Q: What is the target, and where does the binder sit on it?

Target sequence: MKAYCIFCKTGSENYVKQQVNKIDNAIEAIVPVRVLWEKCKGKWETRERLLLPGYVFLYYEGDLPDDTLRVLIRQYRLLEYDTGKKELWGYDYNYAMWIYSHNGRIEVSRALFEGDMVKVIDGPLADGIGKIIKLDRHKRRAWVEFEFAGKIFRVSLSVVDITPY

Starting minibinder, 84 residues: MSLEELLEDFDEDKILKKASDVENEEAKEKYQKAFDKLEKAVFKYGDDLDDSDERIVNIILQGGGANSEFIDLIEKVIKFLENQ

Folding the sequences together gives this model.
């Protein structure tokens, strides 16, 4: 499977996803989201928030047809390496495939806490993508650092403490 | 003073709809700089937010259009975070 990335204006990600599906319905376009626990009026609720604003990930089995690629390049700004290559590779590919393996929905991870130490038991953070750089047990949040397309992203992700008393 | 009071009539749906608006290329650059500054301020000061303020910040962190209204919103939130 090969992966690509479209850069778009923030807020148009879902529109771009819909248009790509119209260009070639064999392309799987994903606008990745993170599932957050948020406290609203004293109650905990889950909410979906964008993981990477302005980014749409494209997945295709085999080589993307030249005609399809030409239409995409005419309408959208695709990530392009200095070599002219648009297929994601290295860390960028691993990141895209991590998103894909979770169906574009980075759900709450479950962890055991012992003092200030945290061990991720399952969920997206257990895959070892990104680095936990800050933890807030009271807000059920971990700050995770990612690198994608040469840019550092710091994203707050929800973590549920499943530690026995 | 809460973010809800500071931002007056905050409306998640209205903010997200305006997020697609882009005024010009100069606004894109201003937006990128403001949003990067917002992310840094949230990382540094965001743990002290109460739950309602955190919810508003999470909505704004989804990003928005490069327009003066959304850039002004970002700058108000940065000042709020820096002054708490």
């Amino acid at each position: 499977m090969k992966a690509y990335c479209i850069f778009c204006k923030t807020g148009s990600e879902n529109y771009v996803k819909q248009q790509v599906n119209k260009i070639d319905n064999a392309i799987e376009a994903i606008v990745p989201v993170r599932v957050l626990w948020e406290k609203c009026k004293g109650k905990w609720e889950t909410r979906e928030r964008l993981l990477l604003p302005g980014y749409v990930f494209l997945y295709y089995e085999g080589d993307l047809p030249d005609d399809t690629l030409r239409v995409l390049i005419r309408q959208y700004r695709l990530l392009e390496y200095d070599t002219g290559k648009k297929e994601l590779w290295g860390y960028d590919y691993n990141y895209a495939m991590w998103i894909y393996s979770h169906n574009g929905r980075i759900e709450v991870s479950r962890a055991l806490f012992e003092g200030d130490m945290v061990k991720v038991i399952d969920g997206p953070l257990a895959d070892g993508i990104g680095k936990i750089i800050k933890l807030d047990r009271h807000k059920r949040r971990a700050w995770v650092e990612f690198e994608f397309a040469g840019k550092i992203f710091r994203v707050s992700l929800s973590v549920v403490d499943i530690t026995p008393y | 003073m809460s973010l809800e009071e500071l931002l007056e009539d905050f409306d998640e749906d209205k903010i997200l709809k305006k997020a697609s608006d882009v005024e010009n290329e100069e606004a894109k650059e201003k937006y990128q700089k403001a949003f990067d500054k917002l992310e840094k301020a949230v990382f540094k000061y965001g743990d002290d937010l109460d739950d309602s303020d955190e919810r508003i910040v999470n909505i704004i962190l989804q990003g928005g259009g490069a327009n003066s209204e959304f850039i002004d919103l970002i700058e108000k939130v940065i000042k709020f975070l820096e002054n708490q």

A: The target is a KOW domain-containing protein from a Clostridiaceae bacterium. The site consists of strands and nearby loops, rich in lysine and arginine. Binder F43 rests against target I133, K134, W143 and R154, while binder E12, D36 and D47 form salt bridges with target R49, K151 and K134, respectively. Every structure and binding outcome here is computed rather than measured.

Q: With that design as the baseline, what does F43G+G46E+N58Y do?

A: It is predicted to bind more weakly. Glycine removes the F43 ring, tyrosine replaces an amide hydrogen-bonded to target E38, and G46E adds a side chain near target K139. No reliable pose emerges, so lost packing is only a possible cause.

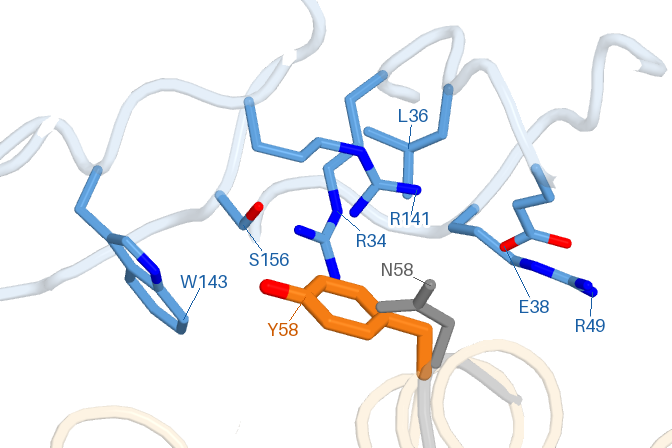
N58Y overlaid on the baseline pose near target L36, E38 and R141, with the old side chain gray, the new one orange and target residues blue. The close-ups each come from a single predicted structure, whose polar contacts are dashed; the discussion ignores those that don't recur across predictions.

Q: What about K28H+E39N+E54D?

A: Predicted affinity increases greatly, and this mutant becomes the baseline. Two previously unengaged helix 2 positions join the interface: H28 lies against target K9, and N39 hydrogen-bonds to the backbone of target R154. In helix 3, E54 only grazes target K139 and R141, whereas the shorter D54 packs against the lysine and forms a salt bridge with the arginine. Any of the three may contribute.

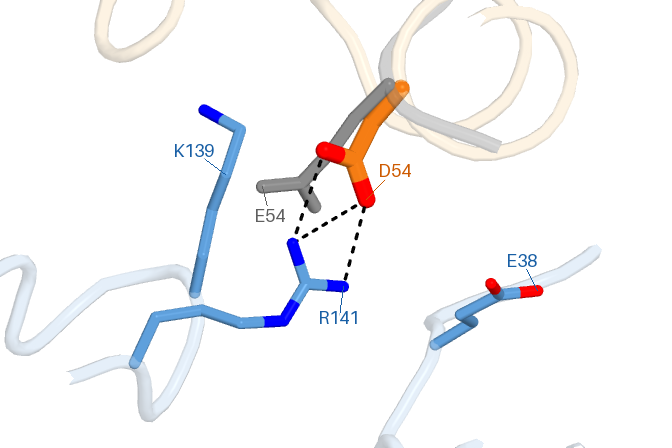
E54D beside target E38, K139 and R141.

Q: How does A19Y+F43K+D54E fare?

A: It is expected to reduce affinity sharply, and no dependable pose is found. Lysine replaces the ring between target K134 and R154, where it may be repelled. The mutant also lengthens the acid paired with target R141 and enlarges a loop residue near target T10.

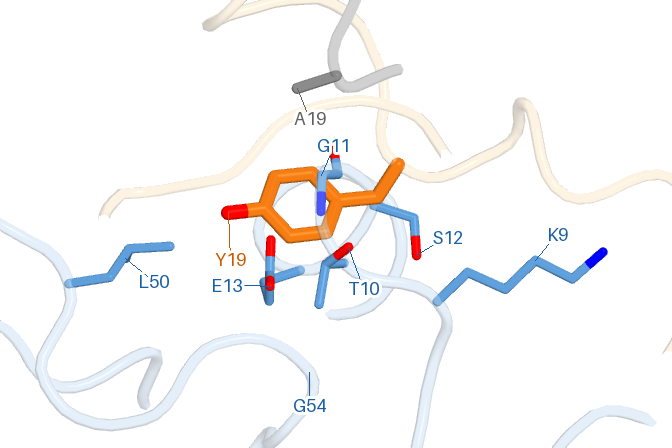
A19Y overlaid on the baseline pose near target K9, T10 and G11.

Q: And A19M+V22E+F43D?

A: Predicted affinity decreases steeply, with the binder's placement uncertain. Loop residues A19 and V22 only brush the target, so F43D is the likelier cause: aspartate complements the nearby positive charges but cannot supply a broad nonpolar face.

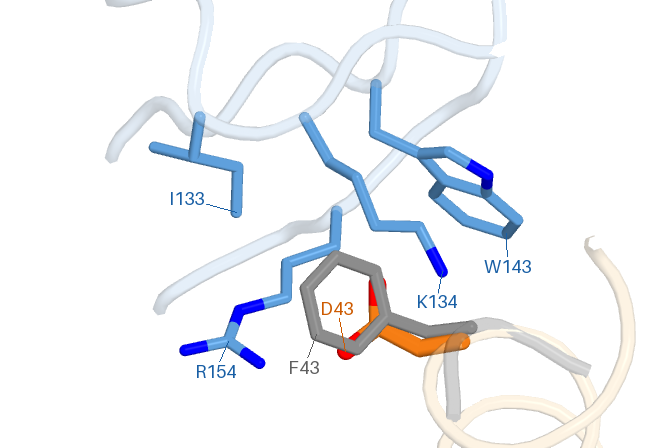
F43D overlaid on the baseline pose among target I133, K134, W143 and R154.

Q: What happens with Y31F+N58H+G64N?

A: This mutant is predicted to bind far more weakly and has no trustworthy pose. In the baseline, Y31 and the G64 backbone both hydrogen-bond to target T10, and N58 to target E38. Losing the tyrosine hydroxyl, glycine's flexibility or the compact amide could each matter.

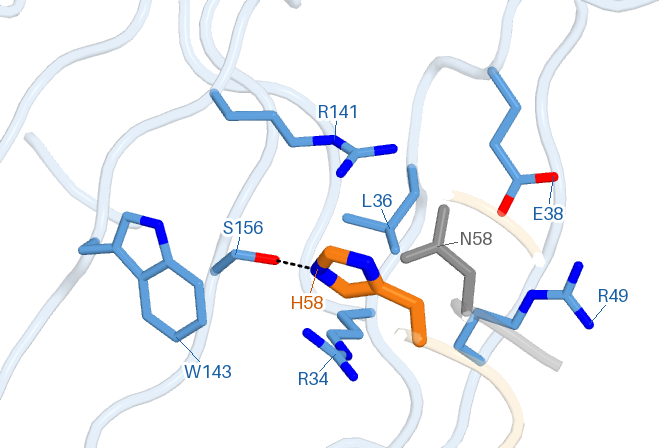
N58H near target L36, E38 and R141.

Q: What does Q32I+D47T+D54K do?

A: A large decrease in affinity is predicted, without a clear pose. Q32 hardly reaches the target, but D47 and D54 pair with target K134 and R141. Removing both acids and adding a lysine probably spoils the charge match.

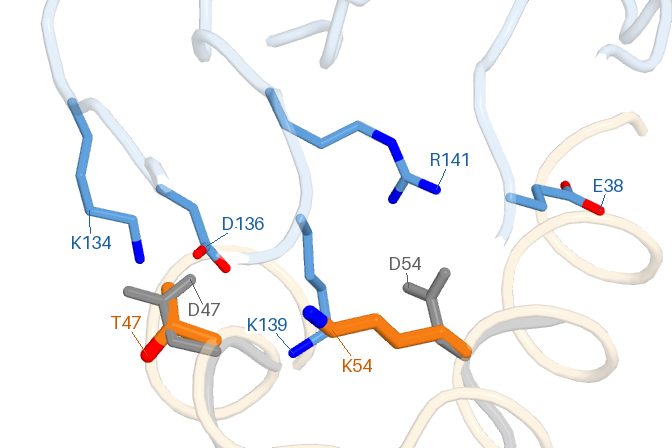
D47T+D54K overlaid on the baseline pose near target K134, K139 and R141.

Q: How about H28E+N39E+F43E?

A: These mutations are expected to reduce affinity greatly, and the new contacts cannot be assigned. Glutamates replace the residues touching target K9, the R154 backbone and the W143 patch. Negative charge apparently cannot substitute for that fit, even on a basic surface.

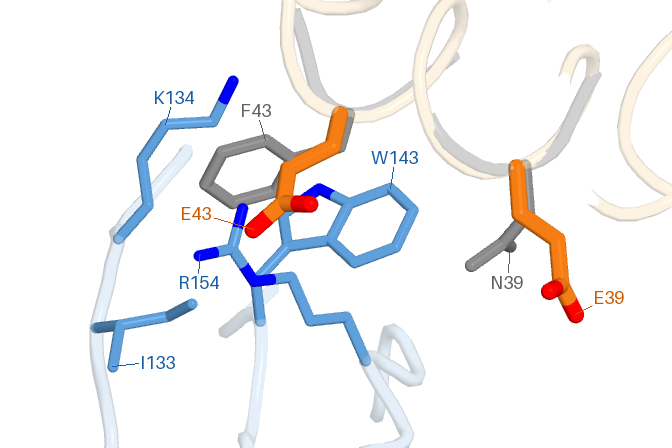
N39E+F43E overlaid on the baseline pose by target I133, W143 and R154.

Q: And D47K+D51E+D54Q?

A: Much weaker binding is predicted, with no settled arrangement. The acids paired with target K134 and R141 are gone, and K47 may repel the nearby target lysines. D51E also lengthens a side chain resting on target K39.

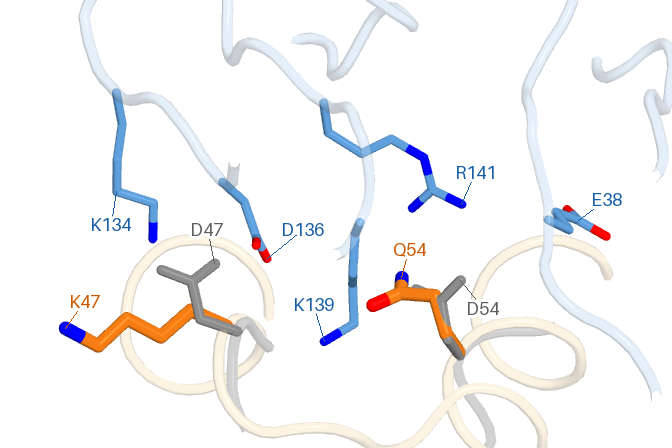
D47K+D54Q overlaid on the baseline pose near target K134, K139 and R141.

Q: What comes of A19H+L61E+G64L?

A: Predicted affinity decreases. H19 gains packing against target G11, and E61 a salt bridge with target R34. However, the hydrogen bonds from G64 and Y31 to target T10 disappear, as does that from Q62 to the backbone of target L50. The losses seem to outweigh the gains.

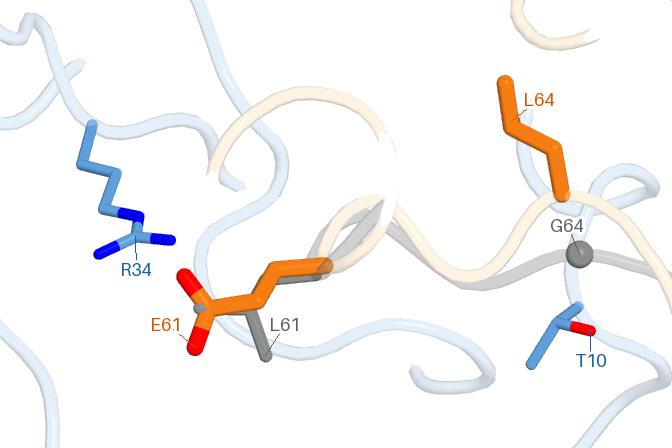
L61E+G64L with target T10 and R34.

Q: What about E12D+N39H+D51E?

A: It is predicted to bind much more weakly, and its pose is unresolved. The acids facing target R49 and K39 keep their charge but change length, while a ring replaces the amide bonded to target R154. Reach and shape may therefore matter alongside charge.

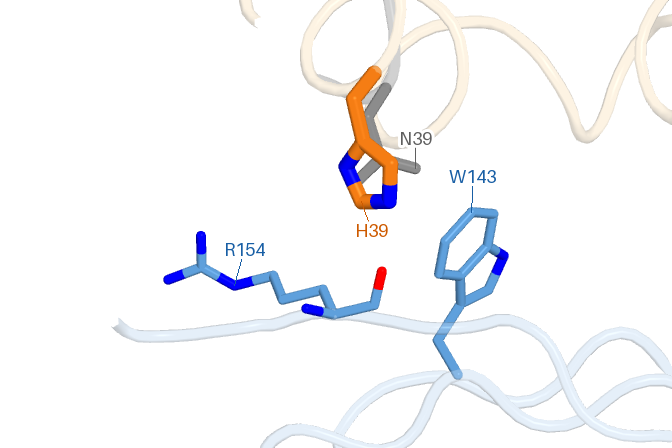
N39H beside target W143 and R154.

Q: How does F35M+D47R+N58S compare?

A: Expected affinity drops sharply, leaving no credible pose. The mutant gives up an aromatic ring on target P53, reverses the charge facing target K134 and shortens the residue reaching target E38. Their separate costs are unknown.

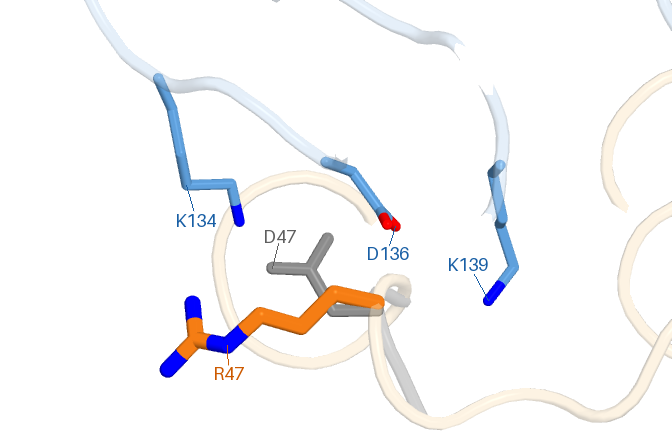
D47R overlaid on the baseline pose near target K134, D136 and K139.

Q: And H28K+Q62N+G65N?

A: Predicted affinity decreases greatly, and the binder cannot be placed reliably. K28 may repel target K9, and N62 may be too short for glutamine's hydrogen bond to the backbone of target L50. G65N adds bulk to a loop skimming target T10.

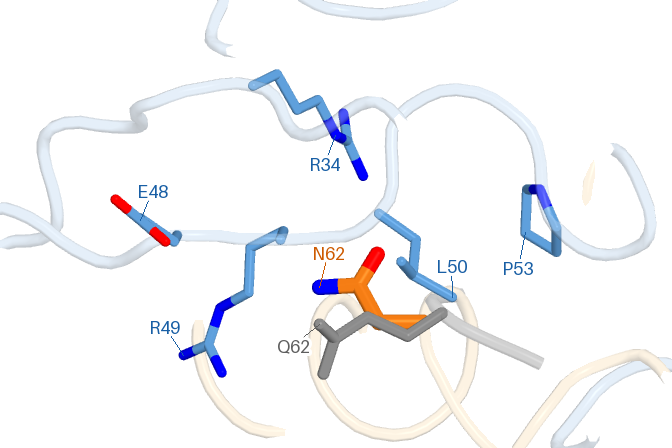
Q62N overlaid on the baseline pose near target R49 and L50.

Q: What does N24T+K40E+I60L do?

A: It is expected to enhance affinity and becomes the baseline. None of these positions touches the target consistently, before or after, so contacts do not explain the gain. K40E makes the binder more negative, which might suit the basic site, but its effect is not isolated.

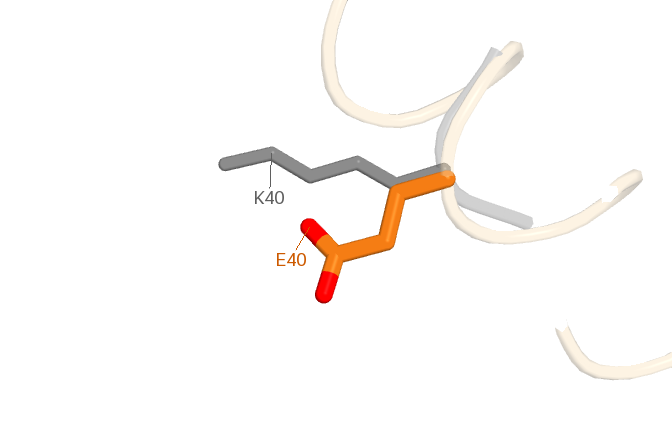
K40E on the binder, with no target residue close enough to draw.

Q: How does F43K+D47E+D51E fare?

A: Binding is predicted to be far weaker, with no convincing pose. Lysine again displaces the ring on target W143, a plausible cause, although the longer acids may also fit poorly against target K134 and K39.

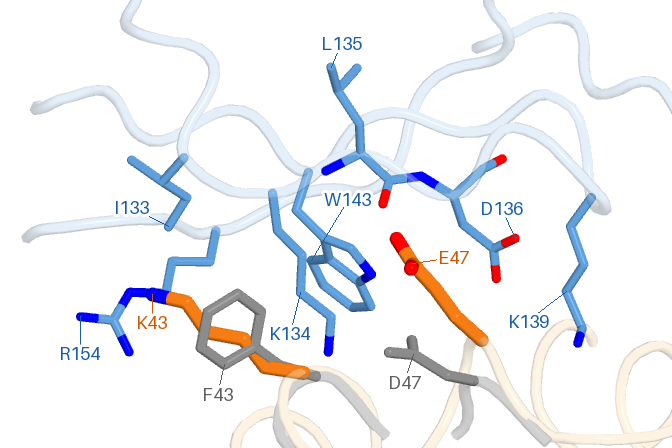
F43K+D47E overlaid on the baseline pose near target K134, K139 and W143.

Q: What about Q32E+N39M+N58Y?

A: Predicted affinity decreases markedly, and the binder sits differently. Y58 lies against target L52, P53, F153 and V155 rather than L36 and E38. M39 touches target R154 without asparagine's hydrogen bond, and position 32 loses its faint contact with target K151. Tyrosine may be too large for the original spot.

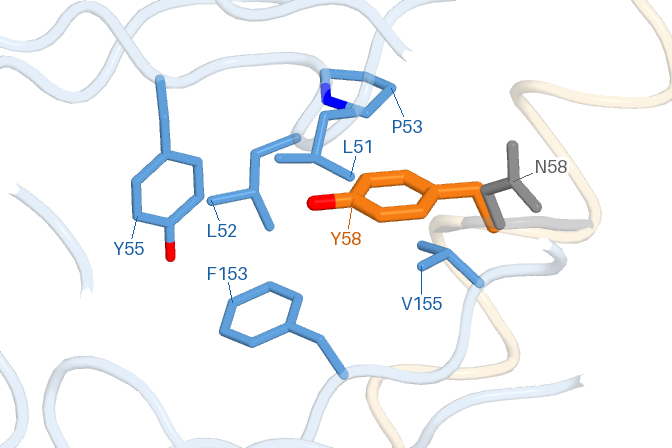
N58Y near target L52, P53, F153 and V155, with the baseline overlaid on the mutant's pose.

Q: And A19P+D50S+S52E?

A: Predicted affinity is essentially unchanged, so the baseline stays. None of the original residues holds a steady contact, and among the replacements only E52 grazes the target, at K41. These positions appear peripheral.

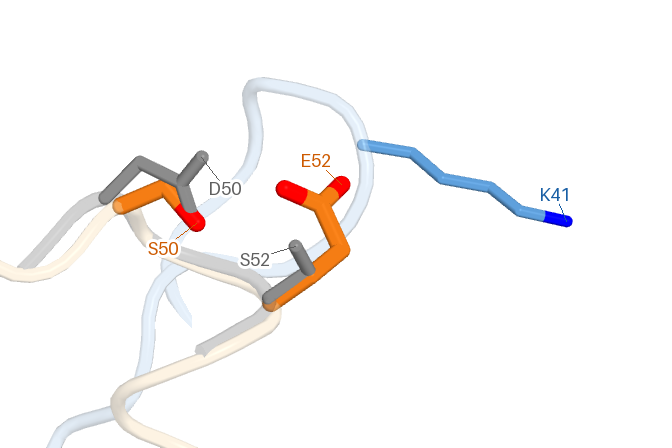
D50S+S52E with target K41.

Q: What happens with L49E+N58H+L61I?

A: The mutant is predicted to bind far more weakly. H58 hydrogen-bonds to target R141 instead of E38, and position 49 trades its backbone hydrogen bond to target K139 for packing on target H138. Position 61 stays marginal. Elsewhere, Y31 loses its bond to target T10 and D47 its bridge to target K134, while D48 approaches the like-charged target D136. New packing of N39 on target W143 apparently cannot compensate.

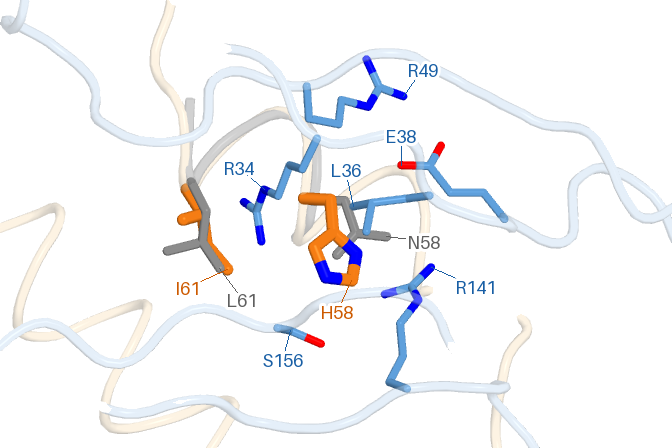
N58H+L61I near target R34, L36, E38 and R141.

Q: How about Y31F+F43E+D54Y?

A: It is expected to reduce affinity severely, and the pose is indeterminate. The hydroxyl near target T10, the ring on target W143 and the acid paired with target R141 all go at once, so none can be singled out.

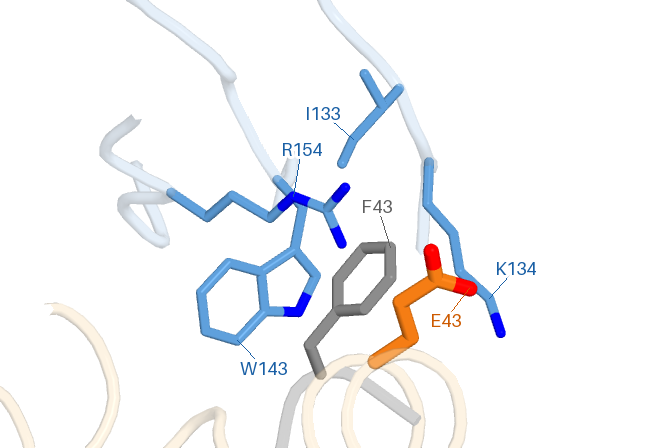
F43E among target I133, K134, W143 and R154.

Q: Which design comes out best overall?

A: The one carrying K28H+E39N+E54D and N24T+K40E+I60L. It has a confidently modelled interface and is predicted to bind far more tightly than the start.

Final sequence: MSLEELLEDFDEDKILKKASDVETEEAHEKYQKAFDKLNEAVFKYGDDLDDSDDRIVNILLQGGGANSEFIDLIEKVIKFLENQ

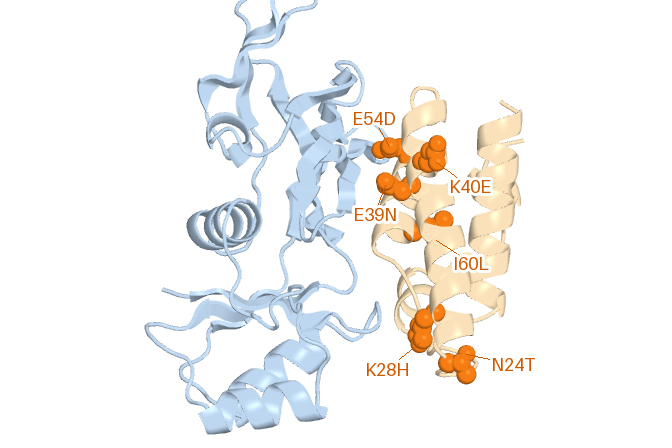
The final complex, with the target pale blue, the binder pale orange and side chains that differ from the start as orange spheres.

Q: What does this target want from a binder?

A: The predictions favor an aromatic F43 on the target's I133 and W143 patch, supported by V42, with F35 on target P53. Binder acids meet the surrounding positive charges: D47 and D54 pair with target K134 and R141, and E12, E23 and D36 with target R49, K9 and K151.

They also favor well-fitted polar residues: the amides N39, N58 and Q62 for target R154, E38 and L50, H28 against target K9, and Y31 and G64 at target T10.

Because the mutations come in groups, each preference is an inference. Still, the predictions argue against replacing F43 with glycine or a charged residue, putting positive charge at binder positions 47 or 54, or adding bulk at 58 or 64.